Designing a minibinder against a bacterial response regulator

The target is a bacterial two-component system response regulator.

Target sequence: MNVNPELEIVIVEDNPNDAELLMRIFKKHNMVNNIVLLKDGEEAMDYFFGENGAVQVKPRVVILDLKLPKVNGIEILRKFKSDQRTKETPVVILTSSREEKDLKDAYSAGVNSYVIKPIKFADFAKVVSDLQLYWMLMNKPPVR

Starting binder: MTQDEIMDEVVREIVSKSPLNEREAKFVGVVVDYIFAQNEPMSREEIEELTRLVVDVVLEKRAKQ

Predicted starting complex, target first:
């Protein structure tokens, strides 16, 4: 009996250069074995919830852009955090948006980390310190 | 040396001298490489500063977990 390998990361990103960069870096450093790339918000909604709204997969972390075709990232985030089956899955927003409304909406919806691209040298300490990706990829926090 | 090669060398040097496990070392590499790609070319000293910062954050988070 075959068991599907554990899905580690889902990346939702419509910009092919940004998507390729993330995929190349994760591969180069051999950090994760199972990565899924989704290229727009409709693909993301179908992948996670299907046409009947059934949750189909549970990755360790979702890296999500906000400015996506078809279904935007805030809408996806709200769905993710409102559903008991997905609300505990960490979502890291990684976006070029600098709009205060997007930041406010994401935190109101319960995002785990909000990162604005490009990450400038002056901001690194705060961004890395807040990055939920470390915790999820390490798997076993000592206090638990 | 290319910029990427300089970055890789600096990360390797600092990580090898740090009390990181294998998965933590990979995570440092991912974060530094991604941030490096997001910025204008960095000097060796800037890459060192970034890498040490990421290592320090990883070690701090480990101590709190």
């Amino acid at each position: 009996m075959n068991v599907n390998p554990e899905l580690e990361i889902v990346i939702v990103e419509d910009n092919p250069n940004d998507a390729e960069l993330l995929m190349r870096i994760f591969k180069k450093h051999n950090m994760v074995n199972n990565i899924v790339l989704l290229k727009d918000g409709e693909e993301a909604m179908d992948y996670f919830f299907g046409e009947n709204g059934a949750v189909q997969v549970k990755p360790r972390v979702v890296i999500l852009d906000l400015k996506l075709p078809k279904v935007n990232g805030i809408e996806i985030l709200r769905k993710f955090k409102s559903d008991q089956r997905t609300k505990e899955t960490p979502v890291v927003i990684l976006t070029s948006s600098r709009e205060e409304k997007d930041l406010k909406d994401a935190y109101s919806a319960g995002v785990n980390s909000y990162v604005i691209k490009p990450i400038k040298f002056a901001d690194f300490a705060k961004v890395v310190s807040d990055l939920q990706l470390y915790w999820m990829l390490m798997n076993k926090p000592p206090v638990r | 040396m290319t910029q990427d090669e300089i970055m890789d060398e600096v990360v390797r040097e600092i990580v090898s001298k740090s009390p990181l496990n294998e998965r933590e070392a990979k995570f440092v590499g991912v974060v530094v490489d991604y941030i490096f790609a997001q910025n204008e070319p960095m000097s060796r000293e800037e890459i060192e500063e970034l890498t040490r910062l990421v290592v320090d954050v990883v070690l701090e988070k480990r101590a709190k977990q």

However plausible they seem, all the structures and binding effects described here are computed, not measured.

Q: The binder's Lys61, in its third helix, rests against the target's Tyr134. What does replacing lysine 61 with alanine do?

A: This design is a better predicted binder and becomes the incumbent. Ala61 only grazes the target's Gln132 and Met136, and binder Arg23 loses a backbone hydrogen bond to target Leu137. The contacts do not explain the gain, though alanine may steady the helix.

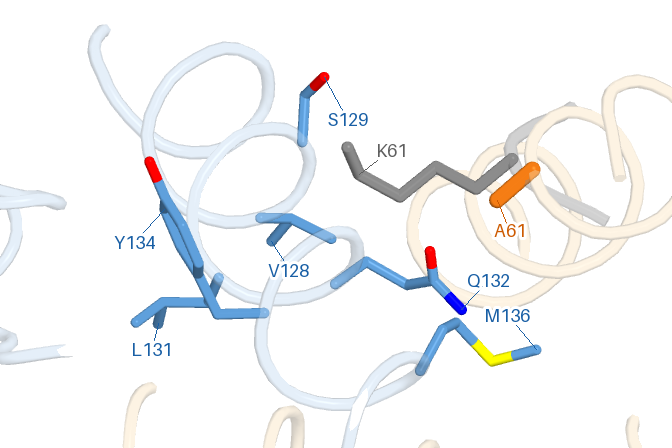
Lysine 61 (gray) to alanine (orange), with target residues including Gln132, Tyr134 and Met136 in blue. These views use one predicted model apiece and draw its polar contacts as dashes; the description keeps to bonds found in a majority of the models.

Q: In the binder's second helix, Arg23 hydrogen-bonds to target Met31, while Asp33 forms a salt bridge with target Lys28 and a hydrogen bond with His29. Third-helix Glu49 touches target Phe121. What follows from arginine 23 to histidine, aspartate 33 to glutamate and glutamate 49 to leucine?

A: Predicted binding is greatly reduced. Glu33 keeps both polar links, but His23 loses the hydrogen bond and Leu49 has no lasting target contact. Either loss could contribute, as could the longer acid.

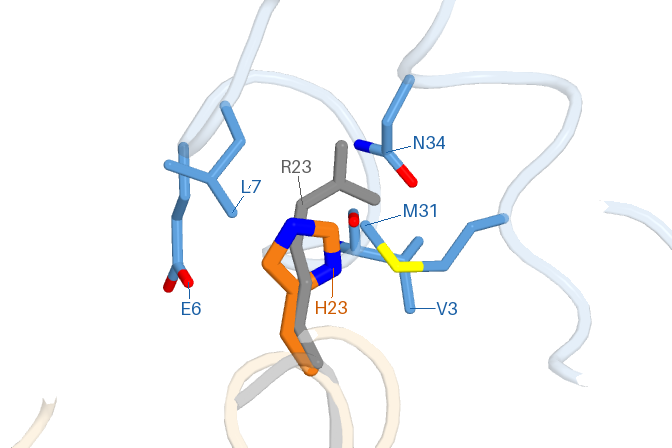
Arginine 23 to histidine, with the old binder laid onto the new pose, near target Val3, Met31 and Asn34.

Q: Binder Ile35 lies against the target's Ile119 and Phe124, and binder Val54 against Val128. How do isoleucine 35 to valine and valine 54 to leucine fare?

A: The pair is predicted to be tolerated, without displacing the incumbent. Both new residues meet target Phe124, giving up Ile119 and Val128. Modest size changes that stay hydrophobic seem acceptable here.

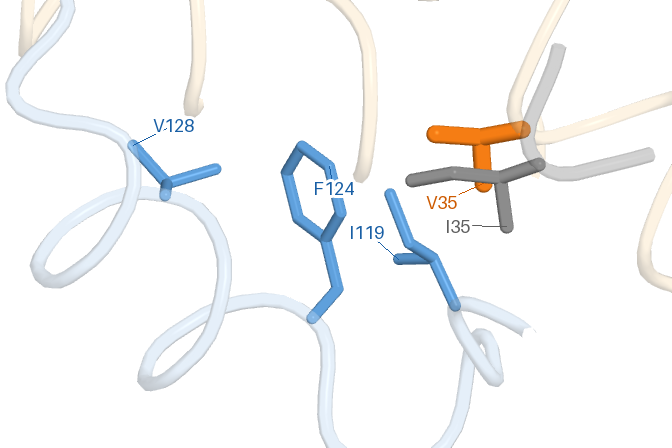
Isoleucine 35 to valine, beside target Ile119, Phe124 and Val128.

Q: Binder Ala37 touches the target's Leu21, and Leu53 sits on its Phe124 and Ala125. What comes of alanine 37 to valine with leucine 53 to phenylalanine?

A: Predicted binding is improved, and both replacements carry forward. Val37 stays on target Leu21, Phe53 extends to Val128, and binder Gln38 gains a hydrogen bond to the backbone of target Ile119. Fuller coverage of nonpolar surface is a likely reason, though the credit cannot be divided.

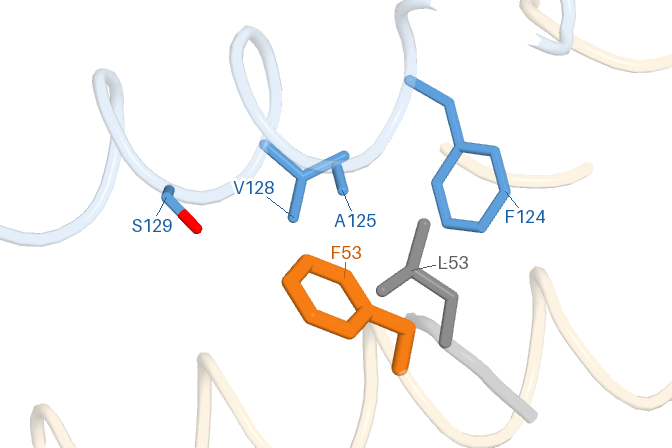
Leucine 53 to phenylalanine, beside target Phe124, Ala125 and Val128.

Q: Near the binder's C-terminus, Glu60 and Lys64 just brush the target's Gln132. What about glutamate 60 to leucine and lysine 64 to leucine?

A: These are expected to hurt. Leu64 settles against target Gln132, but the binder moves, losing contacts with Ile119, Lys120 and Trp135 while gaining others on Phe121 and Phe124. A polar glutamine probably offers leucine little reward.

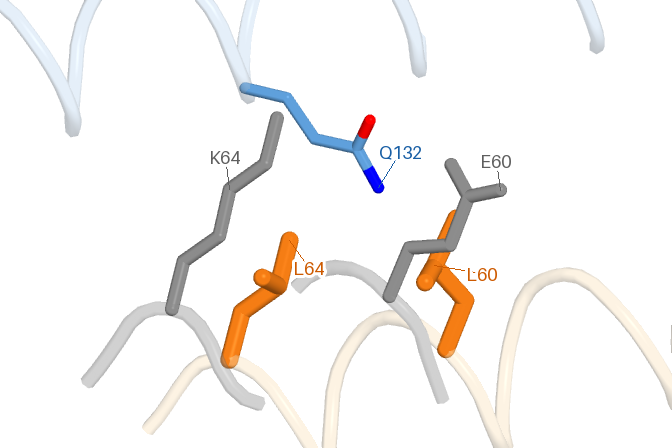
Glutamate 60 and lysine 64, each to leucine, near target Gln132.

Q: Binder Val37 meets target Leu21, Phe53 covers Phe124, Ala125 and Val128, and Ala61 skims Gln132, Trp135 and Met136. How does a design with valine 37 to phenylalanine, phenylalanine 53 to glutamate and alanine 61 to histidine compare?

A: It is a far poorer predicted binder. Phe37 still touches target Leu21 and His61 meets Gln132, but Glu53 retains only Phe124. A charge on this hydrophobic patch is a plausible cause, although the added bulk elsewhere may also matter.

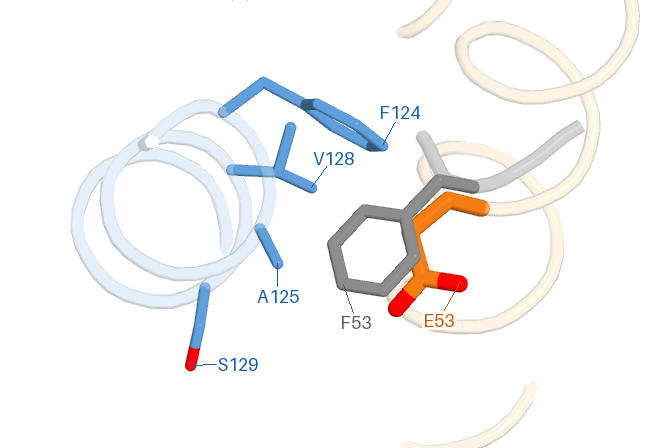
Phenylalanine 53 to glutamate, beside target Phe124, Ala125 and Val128.

Q: Binder Ile35 contacts target Ile119 and Phe124, Asn39 hydrogen-bonds to the backbone of Ile119 and Phe121, and Ala61 lies lightly by Gln132, Trp135 and Met136. What happens with isoleucine 35 to arginine, asparagine 39 to glycine and alanine 61 to leucine?

A: The combination is predicted to be severely damaging. No reliable bound arrangement emerges, so new contacts cannot be read. Arginine presumably suits the nonpolar site badly, and glycine has no side chain to supply hydrogen bonds.

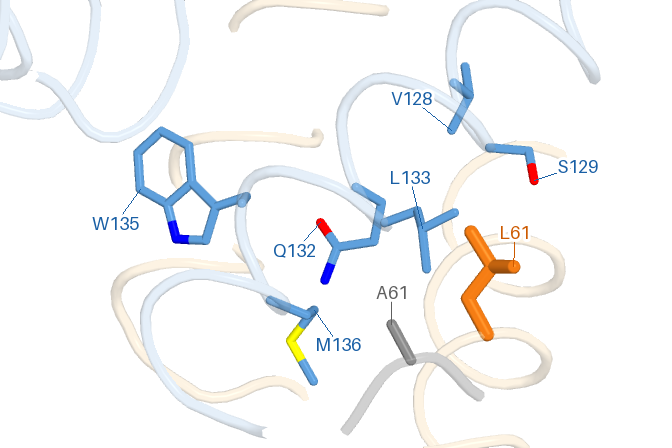
Alanine 61 to leucine, near target Gln132, Trp135 and Met136.

Q: Val54, in the binder's third helix, sits against the target's Val128. What is the effect of valine 54 to phenylalanine alone?

A: It is predicted to impair binding greatly. Phe54 meets target Phe121 and Phe124 instead, and the binder repositions, its second helix losing contacts with target Leu94, Pro118 and Ile119. The ring appears too large for the original fit.

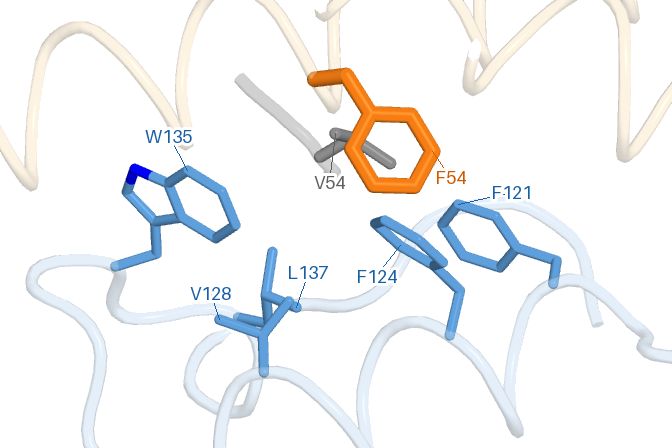
Valine 54 to phenylalanine, with target Phe121, Phe124 and Val128.

Q: Binder Val30 nestles among target Ile25, Phe26, His29 and Met31, Ile35 touches Ile119 and Phe124, and terminal Gln65 hydrogen-bonds to the Met136 backbone. What results from valine 30 to threonine, isoleucine 35 to methionine and glutamine 65 to leucine?

A: Predicted binding is sharply reduced. On the target, Thr30 keeps only Phe26 and His29, Met35 moves to Lys120 and Phe121, and Leu65 meets Tyr134 and Trp135. Binder Gln38 and Asn39 each lose a backbone hydrogen bond. These losses, and a hydroxyl in a largely nonpolar site, could explain the drop.

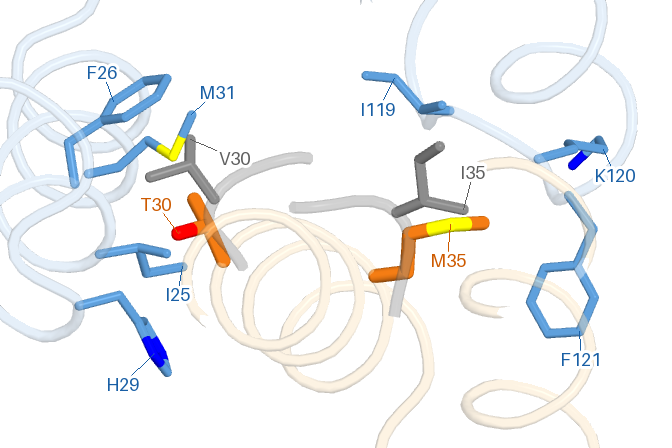
Valine 30 to threonine and isoleucine 35 to methionine, with target Ile25, Phe26, Ile119 and Phe121.

Q: Binder Asp33 engages target Ile25, Lys28 and His29, while Phe53 spans Phe124, Ala125 and Val128. What do aspartate 33 to glutamate and phenylalanine 53 to leucine do?

A: They make a poorer predicted binder. Glu33 adds a salt bridge with target Arg24, but Leu53 reaches only Phe124. The extra charge pair may not make up for the lost hydrophobic coverage, or glutamate may itself fit less well.

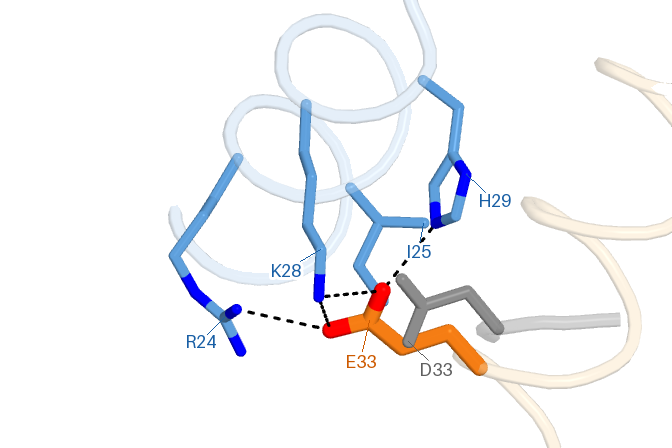
Aspartate 33 to glutamate, beside target Arg24, Lys28 and His29.

Q: Binder Phe27 leans on target Trp135 and Met138, Glu46 on Phe121, and Val57 on Val128 and Gln132. How do phenylalanine 27 to leucine, glutamate 46 to glutamine and valine 57 to lysine fare?

A: Together they are predicted to be advantageous, and all three join the incumbent. Leu27 now meets target Leu133, Met136 and Leu137, Gln46 stays on Phe121, and Lys57 lies along Val128 and Ser129. Leucine may fit that nonpolar stretch better, and neutral glutamine may suit the aromatic neighbor, but neither is tested alone.

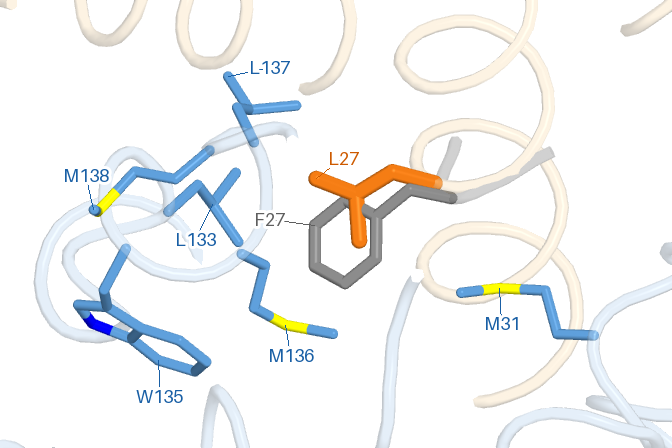
Phenylalanine 27 to leucine, with target Leu133, Trp135, Met136, Leu137 and Met138.

Q: Binder Arg23 sits near the similarly charged target Arg60, Val37 touches Leu21, and Leu50 touches Phe124. What follows from arginine 23 to isoleucine, valine 37 to isoleucine and leucine 50 to isoleucine?

A: Predicted binding is essentially unchanged, so the incumbent stays. Ile23 finds target Leu7, Ile37 keeps Leu21, and Ile50 touches both Phe121 and Phe124. Removing the apparent repulsion brings no net gain in this combination.

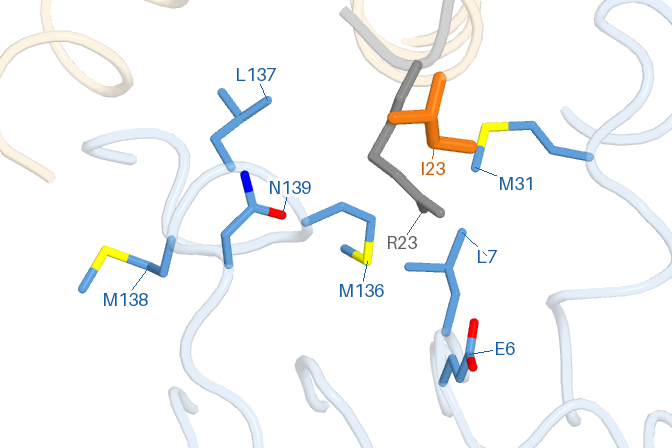
Arginine 23 to isoleucine, near target Leu7 and Met31.

Q: Binder Glu49 and Leu50 both rest on the target's Phe124. What comes of glutamate 49 to phenylalanine and leucine 50 to tyrosine?

A: These are expected to hurt considerably. Phe49 makes no consistent target contact, while Tyr50 meets Phe121 and Phe124. One ring may be left exposed while the other crowds the interface.

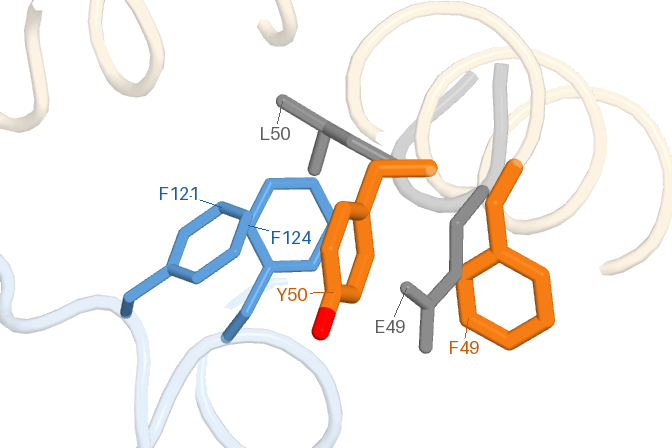
Glutamate 49 to phenylalanine and leucine 50 to tyrosine, by target Phe121 and Phe124.

Q: Asp8, in the binder's first helix, forms a salt bridge with target Lys28. Binder Tyr34 sits among target Leu21, Leu22, Ile25, Leu94 and Ile119. What about aspartate 8 to tyrosine with tyrosine 34 to phenylalanine?

A: This is a much poorer predicted binder. Tyr8 has no stable target partner, though binder Asp4 takes over the salt bridge. Phe34 keeps its neighbors except target Leu21. The missing acid or hydroxyl may matter, but these small contact changes hardly explain so large a drop.

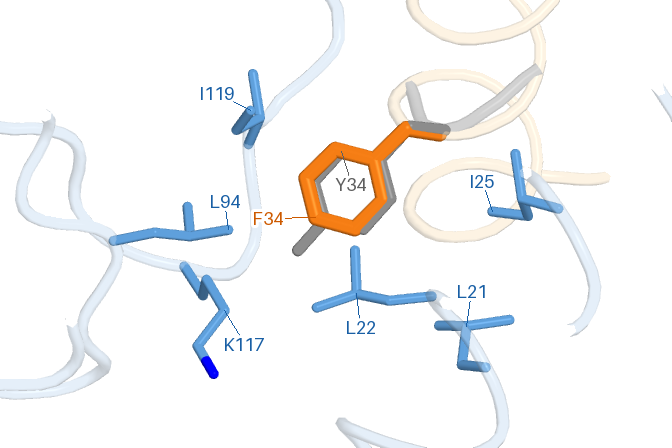
Tyrosine 34 to phenylalanine, among target Leu21, Leu22, Ile25, Leu94 and Ile119.

Q: Val37, in the binder's second helix, contacts the target's Leu21. What does valine 37 to tyrosine do by itself?

A: It is predicted to impair binding. Tyr37 reaches target Ile25 as well as Leu21, while binder Asp33 shifts its packing from His29 to Lys28. The ring probably crowds a site that accepts valine or isoleucine.

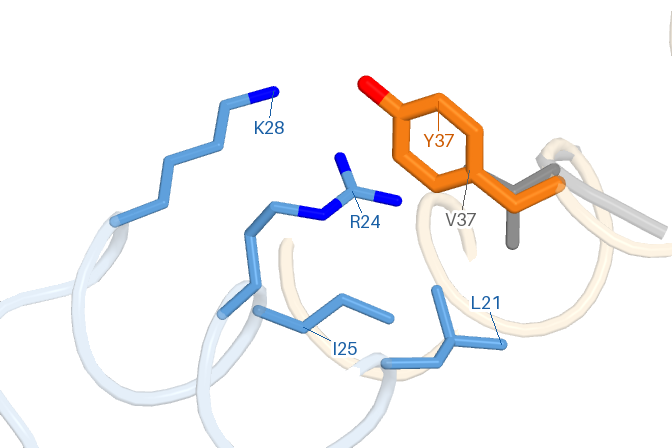
Valine 37 to tyrosine, beside target Leu21 and Ile25.

Q: Binder Asp33 pairs with target Lys28 and His29, Tyr34 fills the pocket around Leu22 and Leu94, and Val54 meets Val128. How do aspartate 33 to glutamate, tyrosine 34 to lysine and valine 54 to tyrosine compare?

A: Predicted binding is drastically reduced, and the binder cannot be placed with any certainty. Lysine would bring charge into a hydrophobic pocket, and tyrosine at 54 probably repeats the crowding inferred for phenylalanine.

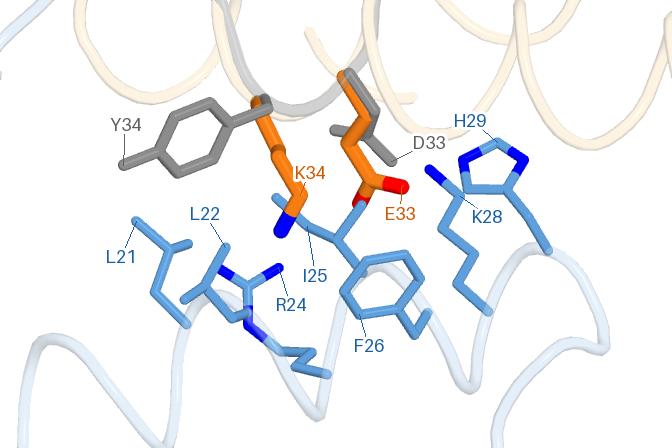
Tyrosine 34 to lysine and aspartate 33 to glutamate, laid onto the earlier pose, near target Leu22, Ile25 and Lys28.

Q: Binder Gln46 touches the target's Phe121, and Leu50 its Phe124. What happens with glutamine 46 to isoleucine and leucine 50 to isoleucine?

A: The pair is predicted to be highly damaging. Ile46 keeps target Phe121 and Ile50 meets both rings, but binder Met42 and Glu49 lose their contacts with them. Since Ile50 was tolerated in another combination, suspicion falls on Ile46, whose branching near the backbone may suit this helix poorly.

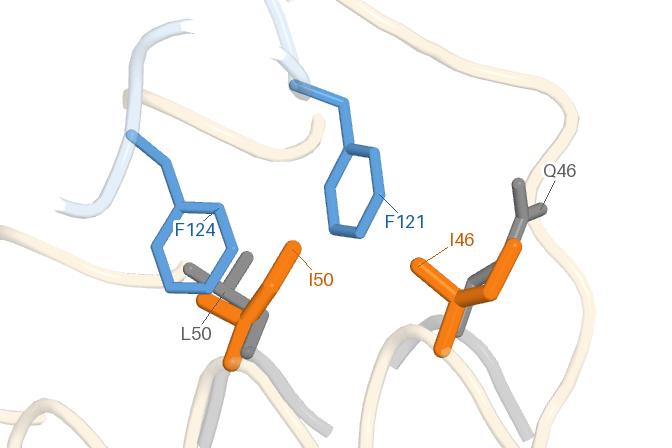
Glutamine 46 and leucine 50, each to isoleucine, by target Phe121 and Phe124.

Q: Binder Glu24 touches target Leu137, Leu27 meets Leu133, Met136 and Leu137, and Gln46 meets Phe121. What results from glutamate 24 to aspartate, leucine 27 to phenylalanine and glutamine 46 to isoleucine?

A: Predicted binding is again greatly reduced. Asp24 moves to target Met138, Phe27 meets Tyr134 and Leu137, and Ile46 stays on Phe121. Binder Glu49 once more loses target Phe124, adding to the suspicion of Ile46, though the other replacements may contribute.

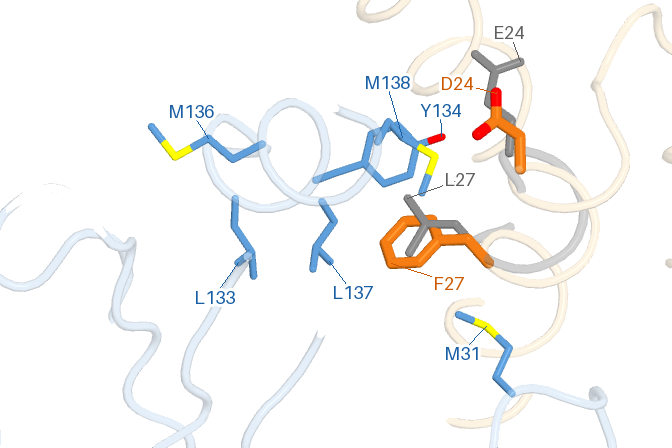
Leucine 27 to phenylalanine and glutamate 24 to aspartate, near target Tyr134, Leu137 and Met138.

Q: Binder Leu27 lies against target Leu133, Met136 and Leu137, Val30 against Ile25, Phe26 and His29, and Glu49 against Phe124. What do leucine 27 to proline, valine 30 to alanine and glutamate 49 to tyrosine do?

A: They are expected to hurt. Pro27 shifts to target Met31 and Met138, Ala30 touches only His29 and Met31, and Tyr49 stays on Phe124. Proline may strain the helix, and alanine probably underfills its site.

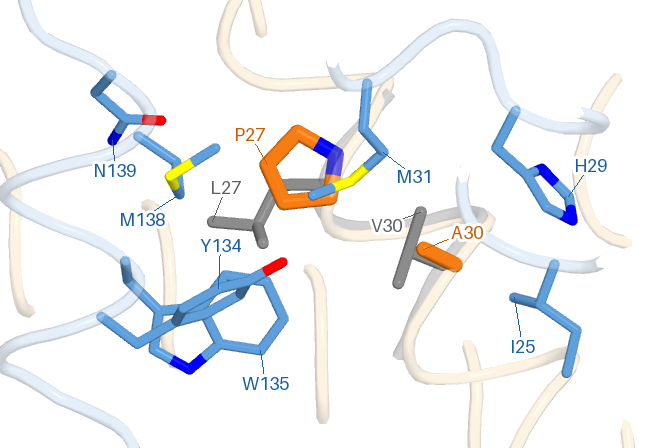
Valine 30 to alanine and leucine 27 to proline, with target Ile25, His29, Met31 and Met138.

The best design overall carries Leu27, Val37, Gln46, Phe53, Lys57 and Ala61. It is a far better predicted binder than the start, with a confidently modelled interface.

Final binder: MTQDEIMDEVVREIVSKSPLNEREAKLVGVVVDYIFVQNEPMSREQIEELTRFVVDKVLEARAKQ

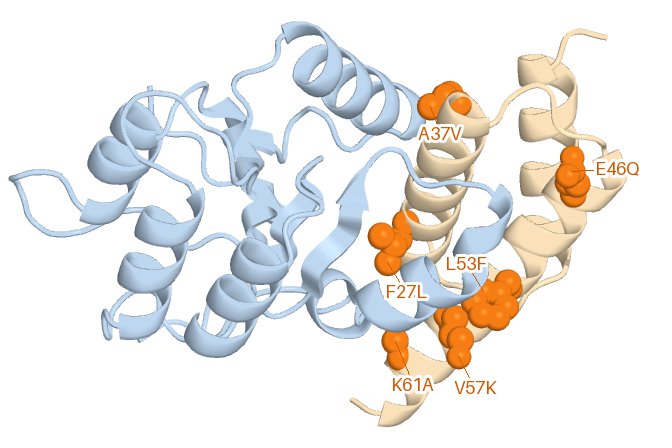
The final complex, with the target pale blue, the binder pale orange and the replaced side chains as orange spheres.

The predictions favor well-sized hydrophobic side chains on two binder helices. The second helix offers Leu27 to target Leu133, Met136 and Leu137, Val30 to Ile25 and Phe26, Tyr34 to the pocket around Leu22 and Leu94, and compact aliphatic residues at 35 and 37 to Phe124 and Leu21. The third offers Leu50 and Phe53 to target Phe124, with an aliphatic residue at 54 near Val128. Glutamine at 46, lysine at 57 and a small residue at 61 complete the favored set.

Around this core, the predictions favor keeping binder Asp8 and Asp33 opposite target Lys28, and Gln38 and Asn39 hydrogen-bonded to the target backbone at Ile119 and, for Asn39, Phe121. They most directly disfavor aromatic rings at binder positions 37 and 54. With less certainty, because the replacements came in combinations, they also disfavor charges at 34, 35 or 53, glutamate at 33, isoleucine at 46, and large hydrophobic residues at 8, 49, 60 or 64.